Client: This site mixes greasy strand and helix surfaces with charged side chains. How does a binder cover the first while satisfying the second? My target is a Brassica MADS-box domain-containing protein.

Target: MVKGKIEIKRIENLTSRQVTFSKRRKGLFKKAHELSVLCDAQVAAIVFSQKGRLYDFASSEKMVKGKIEIKRIENLTSRQVTFSKRRKGLFKKAHELSVLCDAQVAAIVFSQKGRLYDFASSDMQKMMERCEIHRNEYFGAENLRKQQYVQELKNEMVIMADKIELLRRHSR

Starting 75-residue minibinder: SETERLKAQLEEVRAEQEQLRRNGELPPSLNRFYNAMIAVLVAFIKIARKAENGGDAEPSEEEIAEDMSILRSLP

In silico complex, binder last:
């Protein structure tokens, strides 16, 4: 006889939801870091809060905080078993964060051998589009301002060149 | 194709990250964002390749090596 799984629901109290979001987001990124180090995996995670604020993790960063650094599991069989278990746990935590805190979460895991595993609380393409908007706001705005300034200078040079040519013609 | 479009996007993002790094304009938080975005783009490219190759195509050893080279070289 199989009982249904326990359904989790969004935390209704706003203050409790916000506190839980901060705690669970940090815990998720900690687990992502542990997976990357223990199992020699490449891990990334992107989290949008209910209000749309972006938080991110990528395993290329060295996290040297606390009392003890973790190291890669050397035994291959143990590493593979740990990878499968921790990857599933990581995605479970990503799901819980998305539901409990009304967040949008994407998590990407590449095994040591390059096999892709992914989780997204919504369409991965939609998550990617939100990341592009964030990148374009930072990088694109600065480039646009520089391009506008250069164009303004060019326009002024054309105006001055026309005035000089007009004066030459009228000095007859 | 979607795969070619995504590859172009990946190279654009990687070039921007490198430009920011060379210019001293890549603080740790922005670097984290770019690294996460690159990892997601590599993942999305793998998904798109599979879809365009009939849904069941296995990646070649060369494709796996390329993807892992990018991911392992993130600053």
């Amino acid at each position: 006889m199989v009982k249904g799984k326990i359904e989790i629901k969004r935390i209704e109290n706003l203050t409790s939801r916000q506190v839980t979001f901060s705690k669970r987001r940090k815990g998720l990124f900690k687990k992502a870091h542990e997976l990357s180090v223990l199992c020699d995996a490449q891990v990334a995670a992107i989290v949008f809060s209910q209000k749309g604020r972006l938080y991110d993790f990528a395993s290329s960063e060295k996290m040297v905080k606390g009392k003890i650094e973790i190291k890669r599991i050397e035994n291959l069989t143990s590493r593979q078993v740990t990878f499968s278990k921790r990857r599933k746990g990581l995605f479970k935590k990503a799901h819980e964060l998305s539901v409990l805190c009304d967040a949008q979460v994407a998590a990407i895991v590449f095994s040591q051998k390059g096999r892709l595993y992914d989780f997204a609380s919504s369409d991965m393409q939609k998550m990617m589009e939100r990341c592009e908007i964030h990148r374009n706001e930072y990088f694109g705005a600065e480039n646009l301002r520089k391009q506008q300034y250069v164009q303004e200078l060019k326009n002024e040079m054309v105006i001055m060149a026309d005035k000089i040519e007009l004066l030459r013609r009228h000095s007859r | 194709s979607e795969t070619e479009r995504l590859k172009a996007q990946l190279e654009e993002v990687r070039a921007e990250q490198e430009q920011l790094r060379r210019n001293g304009e890549l603080p740790p938080s922005l670097n984290r964002f770019y690294n996460a975005m690159i990892a997601v783009l590599v993942a999305f490219i793998k998904i798109a390749r599979k879809a365009e190759n009939g849904g069941d195509a296995e990646p070649s050893e060369e494709e796996i090596a390329e993807d892992m080279s990018i991911l392992r070289s993130l600053p």

Consultant: We can compare each variant with the baseline, the best design so far, keeping swaps only when they improve on it. All structures and binding effects here are inferred by computation, not observed.

Client: Binder R72 hydrogen-bonds to the backbone of target Q112. Is R72->Q a stronger binder or a weaker one?

Consultant: Weaker, by prediction, with no reliable pose. Glutamine may be too short to reach that backbone.

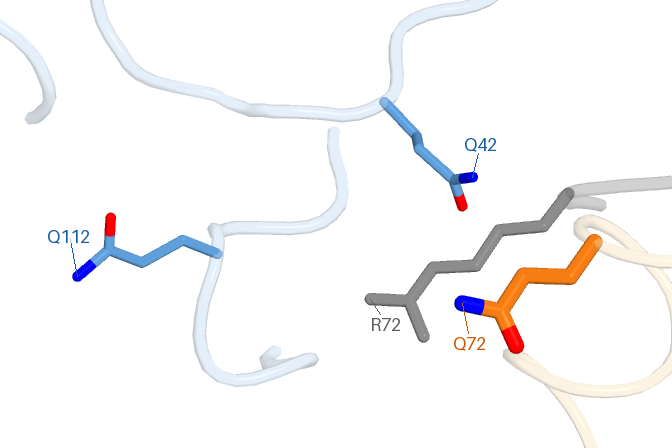
R72->Q near target Q42 and Q112, with the old side chain gray, the new orange and target residues blue. Dashes in these pictures mark polar contacts in a single prediction; some don't hold up in repeat predictions, and the text doesn't count them.

Client: Binder A39 grazes target A44, I108 and F110, while binder L41 rests on target M128. What's the verdict on A39->S with L41->K?

Consultant: Unfavourable, with weaker predicted binding and uncertain placement. Both put polar groups beside greasy surface, so either could be responsible.

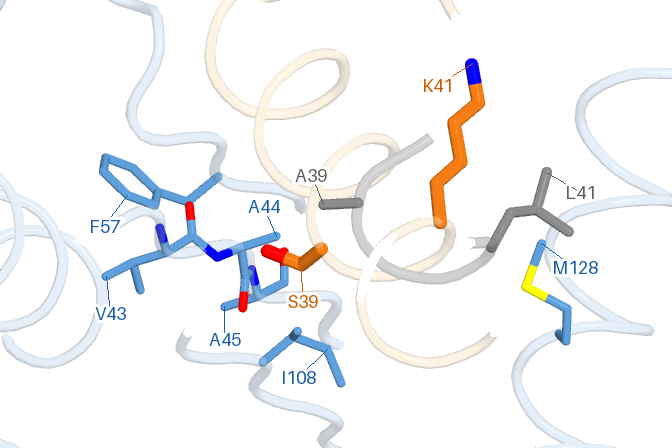
A39->S and L41->K overlaid on the baseline pose, near target A44, I108 and M128.

Client: Binder E16 forms a salt bridge with target R135 and touches target F139. Does E16->W enhance affinity?

Consultant: No, predicted affinity is diminished. No clear pose emerges, but tryptophan cannot keep the charge pairing, which probably matters.

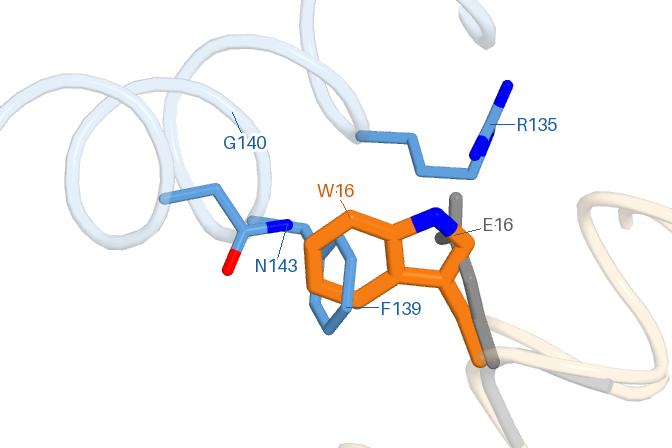
E16->W overlaid on the baseline pose, near target R135 and F139.

Client: Binder F33 nestles among target L54, C131, H134 and R135. In what direction, if any, would F33->Q move binding?

Consultant: Downward, in the model. Its contacts are unresolved; glutamine presumably fills that space less well than an aromatic ring.

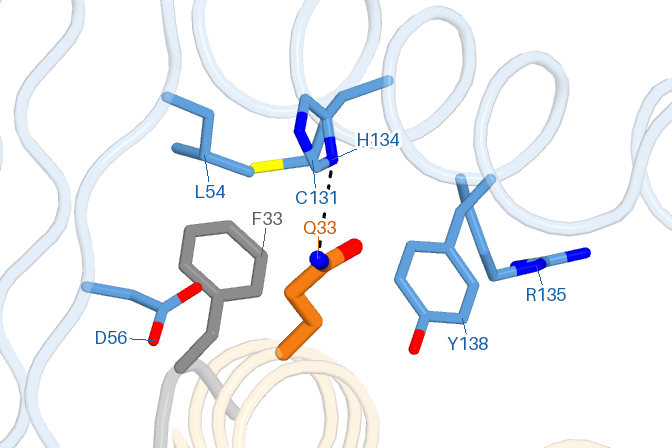
F33->Q among target L54, C131, H134 and R135.

Client: I only have budget for improvements. Binder L41 and V42 touch target M128 and F110, respectively. Does L41->Y with V42->E qualify?

Consultant: It doesn't; expected binding goes down. Without a dependable pose, tyrosine's bulk and glutamate's charge both remain suspects.

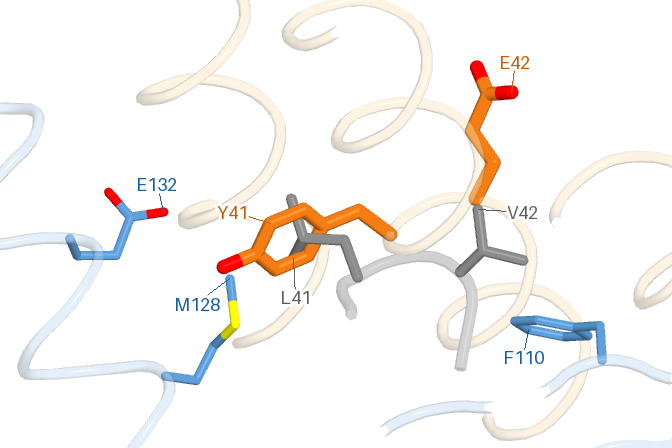
L41->Y and V42->E overlaid on the baseline pose, near target F110 and M128.

Client: Binder R32 pairs with target E61, and binder P75's backbone hydrogen-bonds to target S60. Is R32->K with P75->V stronger or weaker?

Consultant: Weaker, as modelled, and its placement is unclear. Shortening the charged side chain or losing proline's rigidity could explain it.

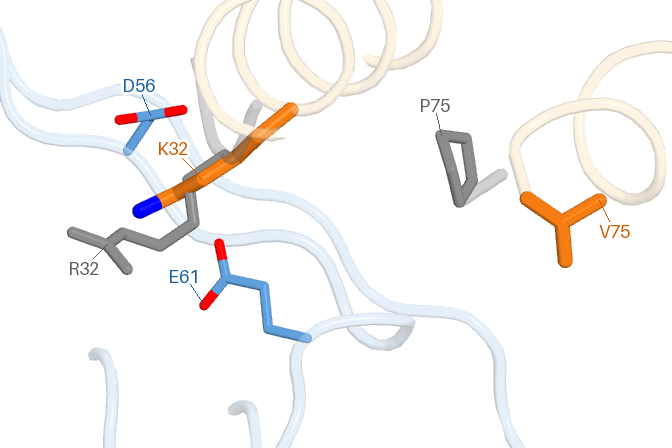
R32->K and P75->V, with target D56 and E61.

Client: Back to binder E16, against target R135 and F139. What's the verdict on E16->D?

Consultant: Unfavourable: predicted binding weakens, with no settled pose. Aspartate keeps the charge but is one carbon shorter, suggesting reach matters too.

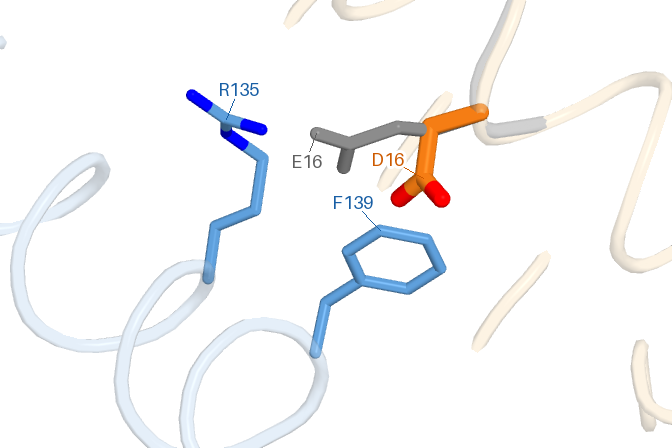
E16->D overlaid on the baseline pose, near target R135 and F139.

Client: Binder N35 hydrogen-bonds to target S60. Does N35->L show enhanced affinity?

Consultant: No, computed affinity is diminished. The geometry is uncertain, but leucine's side chain cannot hydrogen-bond, a plausible cost.

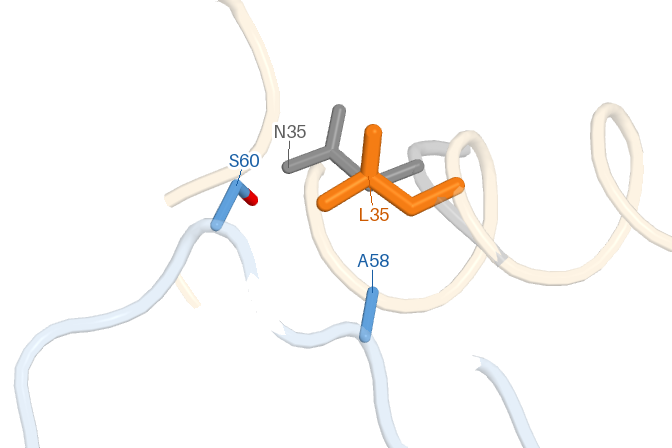
N35->L overlaid on the baseline pose, near target A58 and S60.

Client: Binder I64, on the third helix, only brushes target K113 and G114. Which way, if any, would I64->W move binding?

Consultant: Downward, by prediction, without a trustworthy pose. Such faint original contacts don't explain the loss.

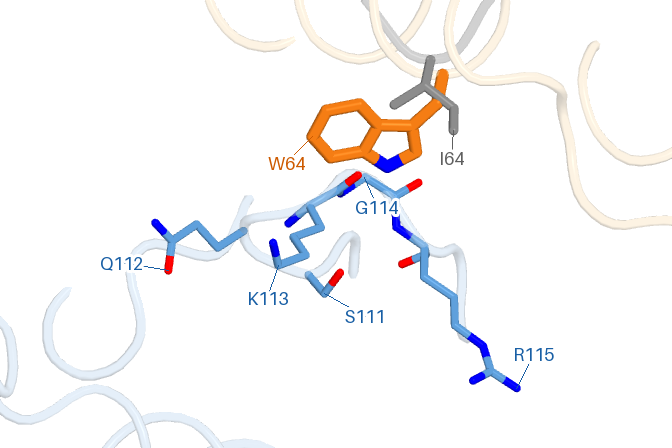
I64->W overlaid on the baseline pose, near target K113 and G114.

Client: Binder M68 lies against target G114. Does M68->E qualify for my budget?

Consultant: It doesn't; modelled binding falls, and the new contacts are unclear. Glycine offers no countercharge, so burying glutamate there may be costly.

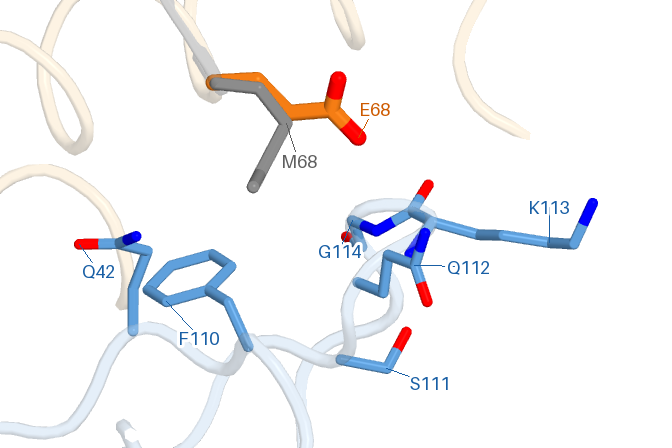
M68->E overlaid on the baseline pose, near target F110 and G114.

Client: Binder R32 pairs with target E61, while binder F33 contacts target L54, C131, H134 and R135. Is R32->K with F33->Y stronger or weaker?

Consultant: Weaker in prediction, with no convincing arrangement. Lysine's shorter reach or tyrosine's added hydroxyl might be responsible.

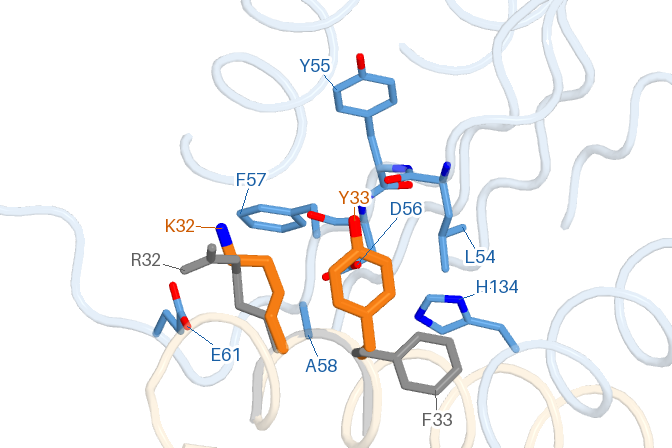
R32->K and F33->Y overlaid on the baseline pose, near target L54, E61 and H134.

Client: What's the verdict on R32->Q alone, at that salt bridge to target E61?

Consultant: Unfavourable, with weaker expected binding. The pose is doubtful, but neutral glutamine cannot form the bridge, which likely contributes.

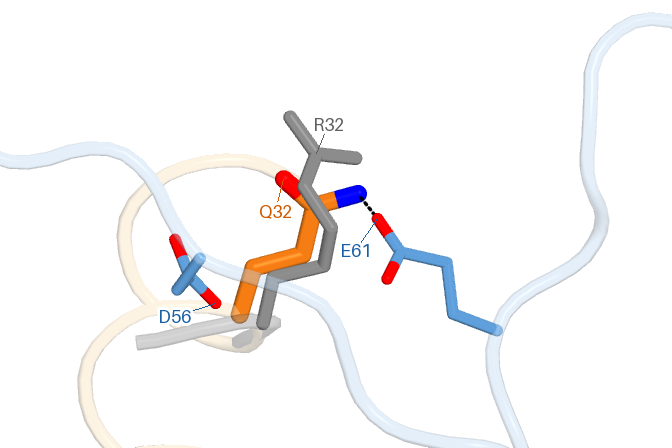
R32->Q near target D56 and E61.

Client: Binder L41 leans on target M128. Does L41->D enhance affinity?

Consultant: No, predicted affinity is diminished, so the starting design remains the baseline. Placement is unresolved; aspartate probably suits neither the greasy neighbour nor the binder's helix.

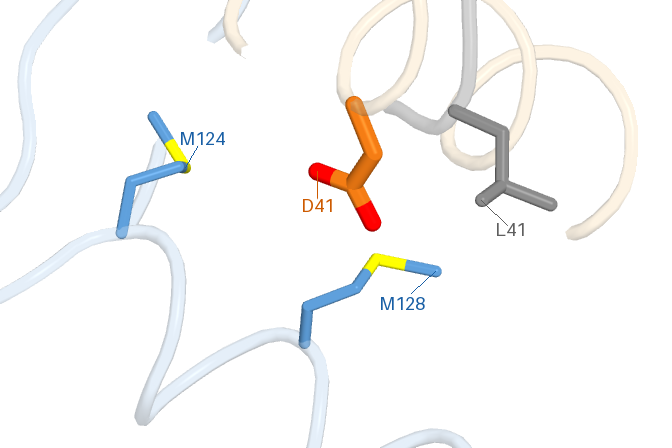
L41->D overlaid on the baseline pose, near target M124 and M128.

Client: Binder A39, on the second helix, scarcely reaches target A44, I108 and F110. In what direction, if any, would A39->I move binding?

Consultant: Upward, by a large predicted margin, making this the baseline. Isoleucine presses against all three and target A58, apparently filling a hydrophobic gap over the strands. Elsewhere, binder R32 gains a salt bridge and hydrogen bond to target D56, while binder L41 loses touch with target M128.

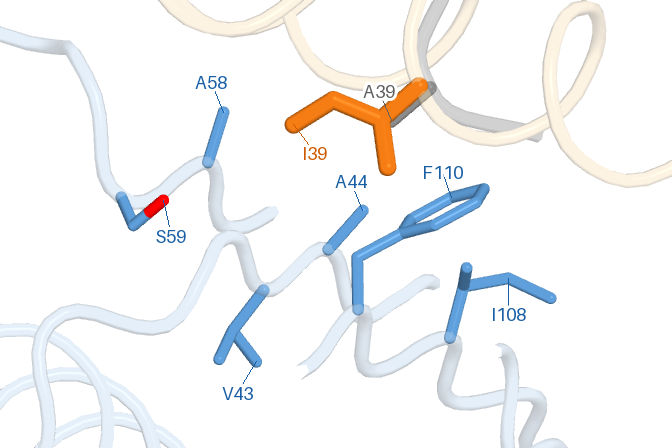
A39->I among target A44, A58, I108 and F110.

Client: Binder V40 touches target M128. Does V40->M qualify for my budget?

Consultant: It qualifies; computed binding goes up, and the swap is kept. Methionine reaches target I46 as well as M128, so its flexible length probably helps. Binder L41 regains target M128, though binder N35 loses its bond to target S60.

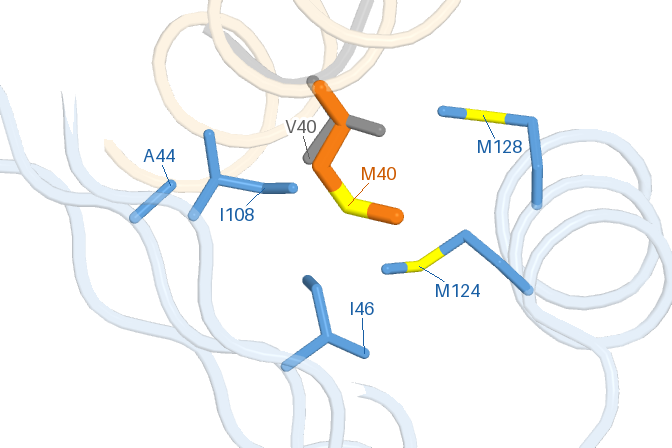
V40->M near target I46 and M128.

Client: Binder Q19 skims target F139, N143 and K146; binder F44 sits against target M124, Q125 and M128. Is Q19->E with F44->M stronger or weaker?

Consultant: Stronger, by prediction, and both join the baseline. Binder E19 makes no lasting contact, while binder M44 keeps the ring's partners. Binder R5 gains a hydrogen bond to target Q125, and binder M40 reaches target M124. A flexible chain may let the helices settle together, but neither swap can be credited alone.

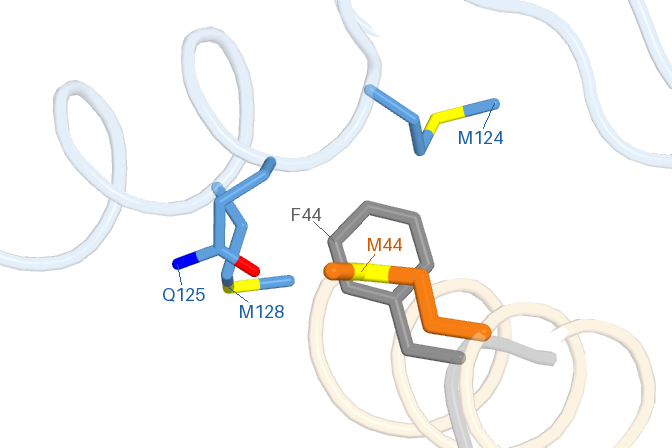
F44->M against target M124, Q125 and M128.

Client: Binder M37 contacts target C131, E132 and R135; binder I39 contacts target A44, I108 and F110. What's the verdict on M37->Y with I39->W?

Consultant: Unfavourable, with far weaker predicted binding, so neither is kept. Tyrosine hydrogen-bonds to target E132, and tryptophan adds target Q42, V43 and A58. However, binder R5 and R32 lose their hydrogen bonds to target Q125 and D56. Either large ring may shift the binder out of register despite touching more surface.

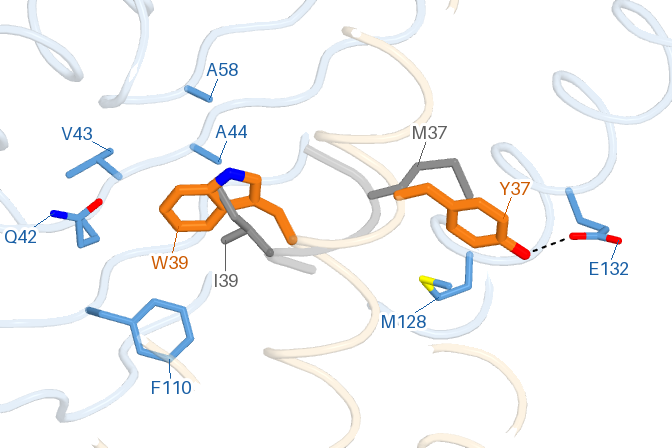
M37->Y and I39->W near target Q42, A44, F110 and E132.

Client: Binder R32 now forms salt bridges with target D56 and E61, hydrogen-bonds to the former's backbone, and touches target F57 and A58. Does R32->K alone enhance affinity?

Consultant: No, modelled affinity is diminished, so arginine stays. Lysine retains only the contact with target F57. Positive charge alone seems insufficient; arginine's longer chain and forked tip can engage several partners at once.

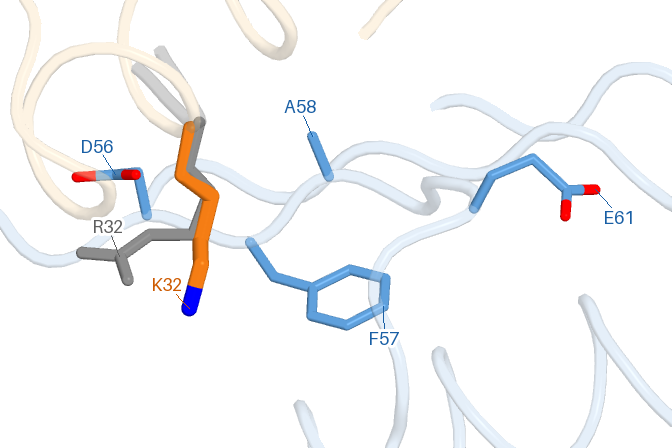
R32->K near target D56, F57, A58 and E61.

Client: Which design comes out best overall?

Consultant: The one carrying Q19->E, A39->I, V40->M and F44->M. It has a confidently modelled interface and is predicted to bind far better than the start.

Its sequence: SETERLKAQLEEVRAEQEELRRNGELPPSLNRFYNAMIIMLVAMIKIARKAENGGDAEPSEEEIAEDMSILRSLP

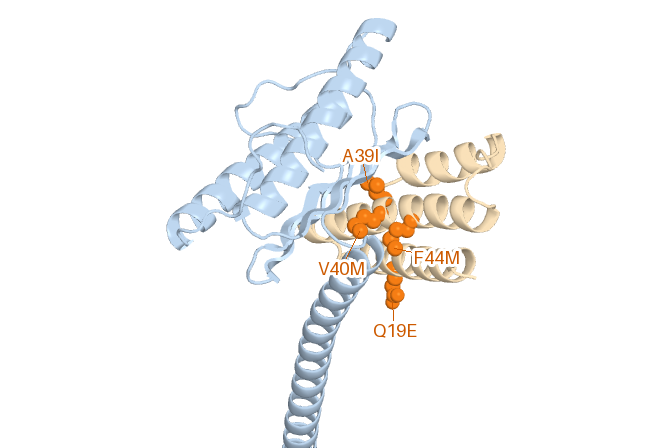
The final complex, with the target pale blue, the binder pale orange and side chains differing from the start as orange spheres.

Client: So what does this target want from a binder?

Consultant: The predictions favour a second helix with medium-sized hydrophobic side chains. Binder I39, the largest single gain, covers target A44, I108 and F110. Binder M40 and M44 meet the methionine-rich target helix around M124 and M128, though only the swap at 40 is isolated. Binder F33, L41 and M68 appear best left nonpolar.

Around that core, they favour polar groups with sufficient reach: binder R32 for target D56 and E61, binder E16 for target R135, binder N35 for target S60, a bond present again in the final design, and binder R72 for the backbone of target Q112.

They argue against shortening or neutralising those charged side chains, placing acids at binder 41 or 68, and introducing large rings at binder 64 or at 37 and 39 together.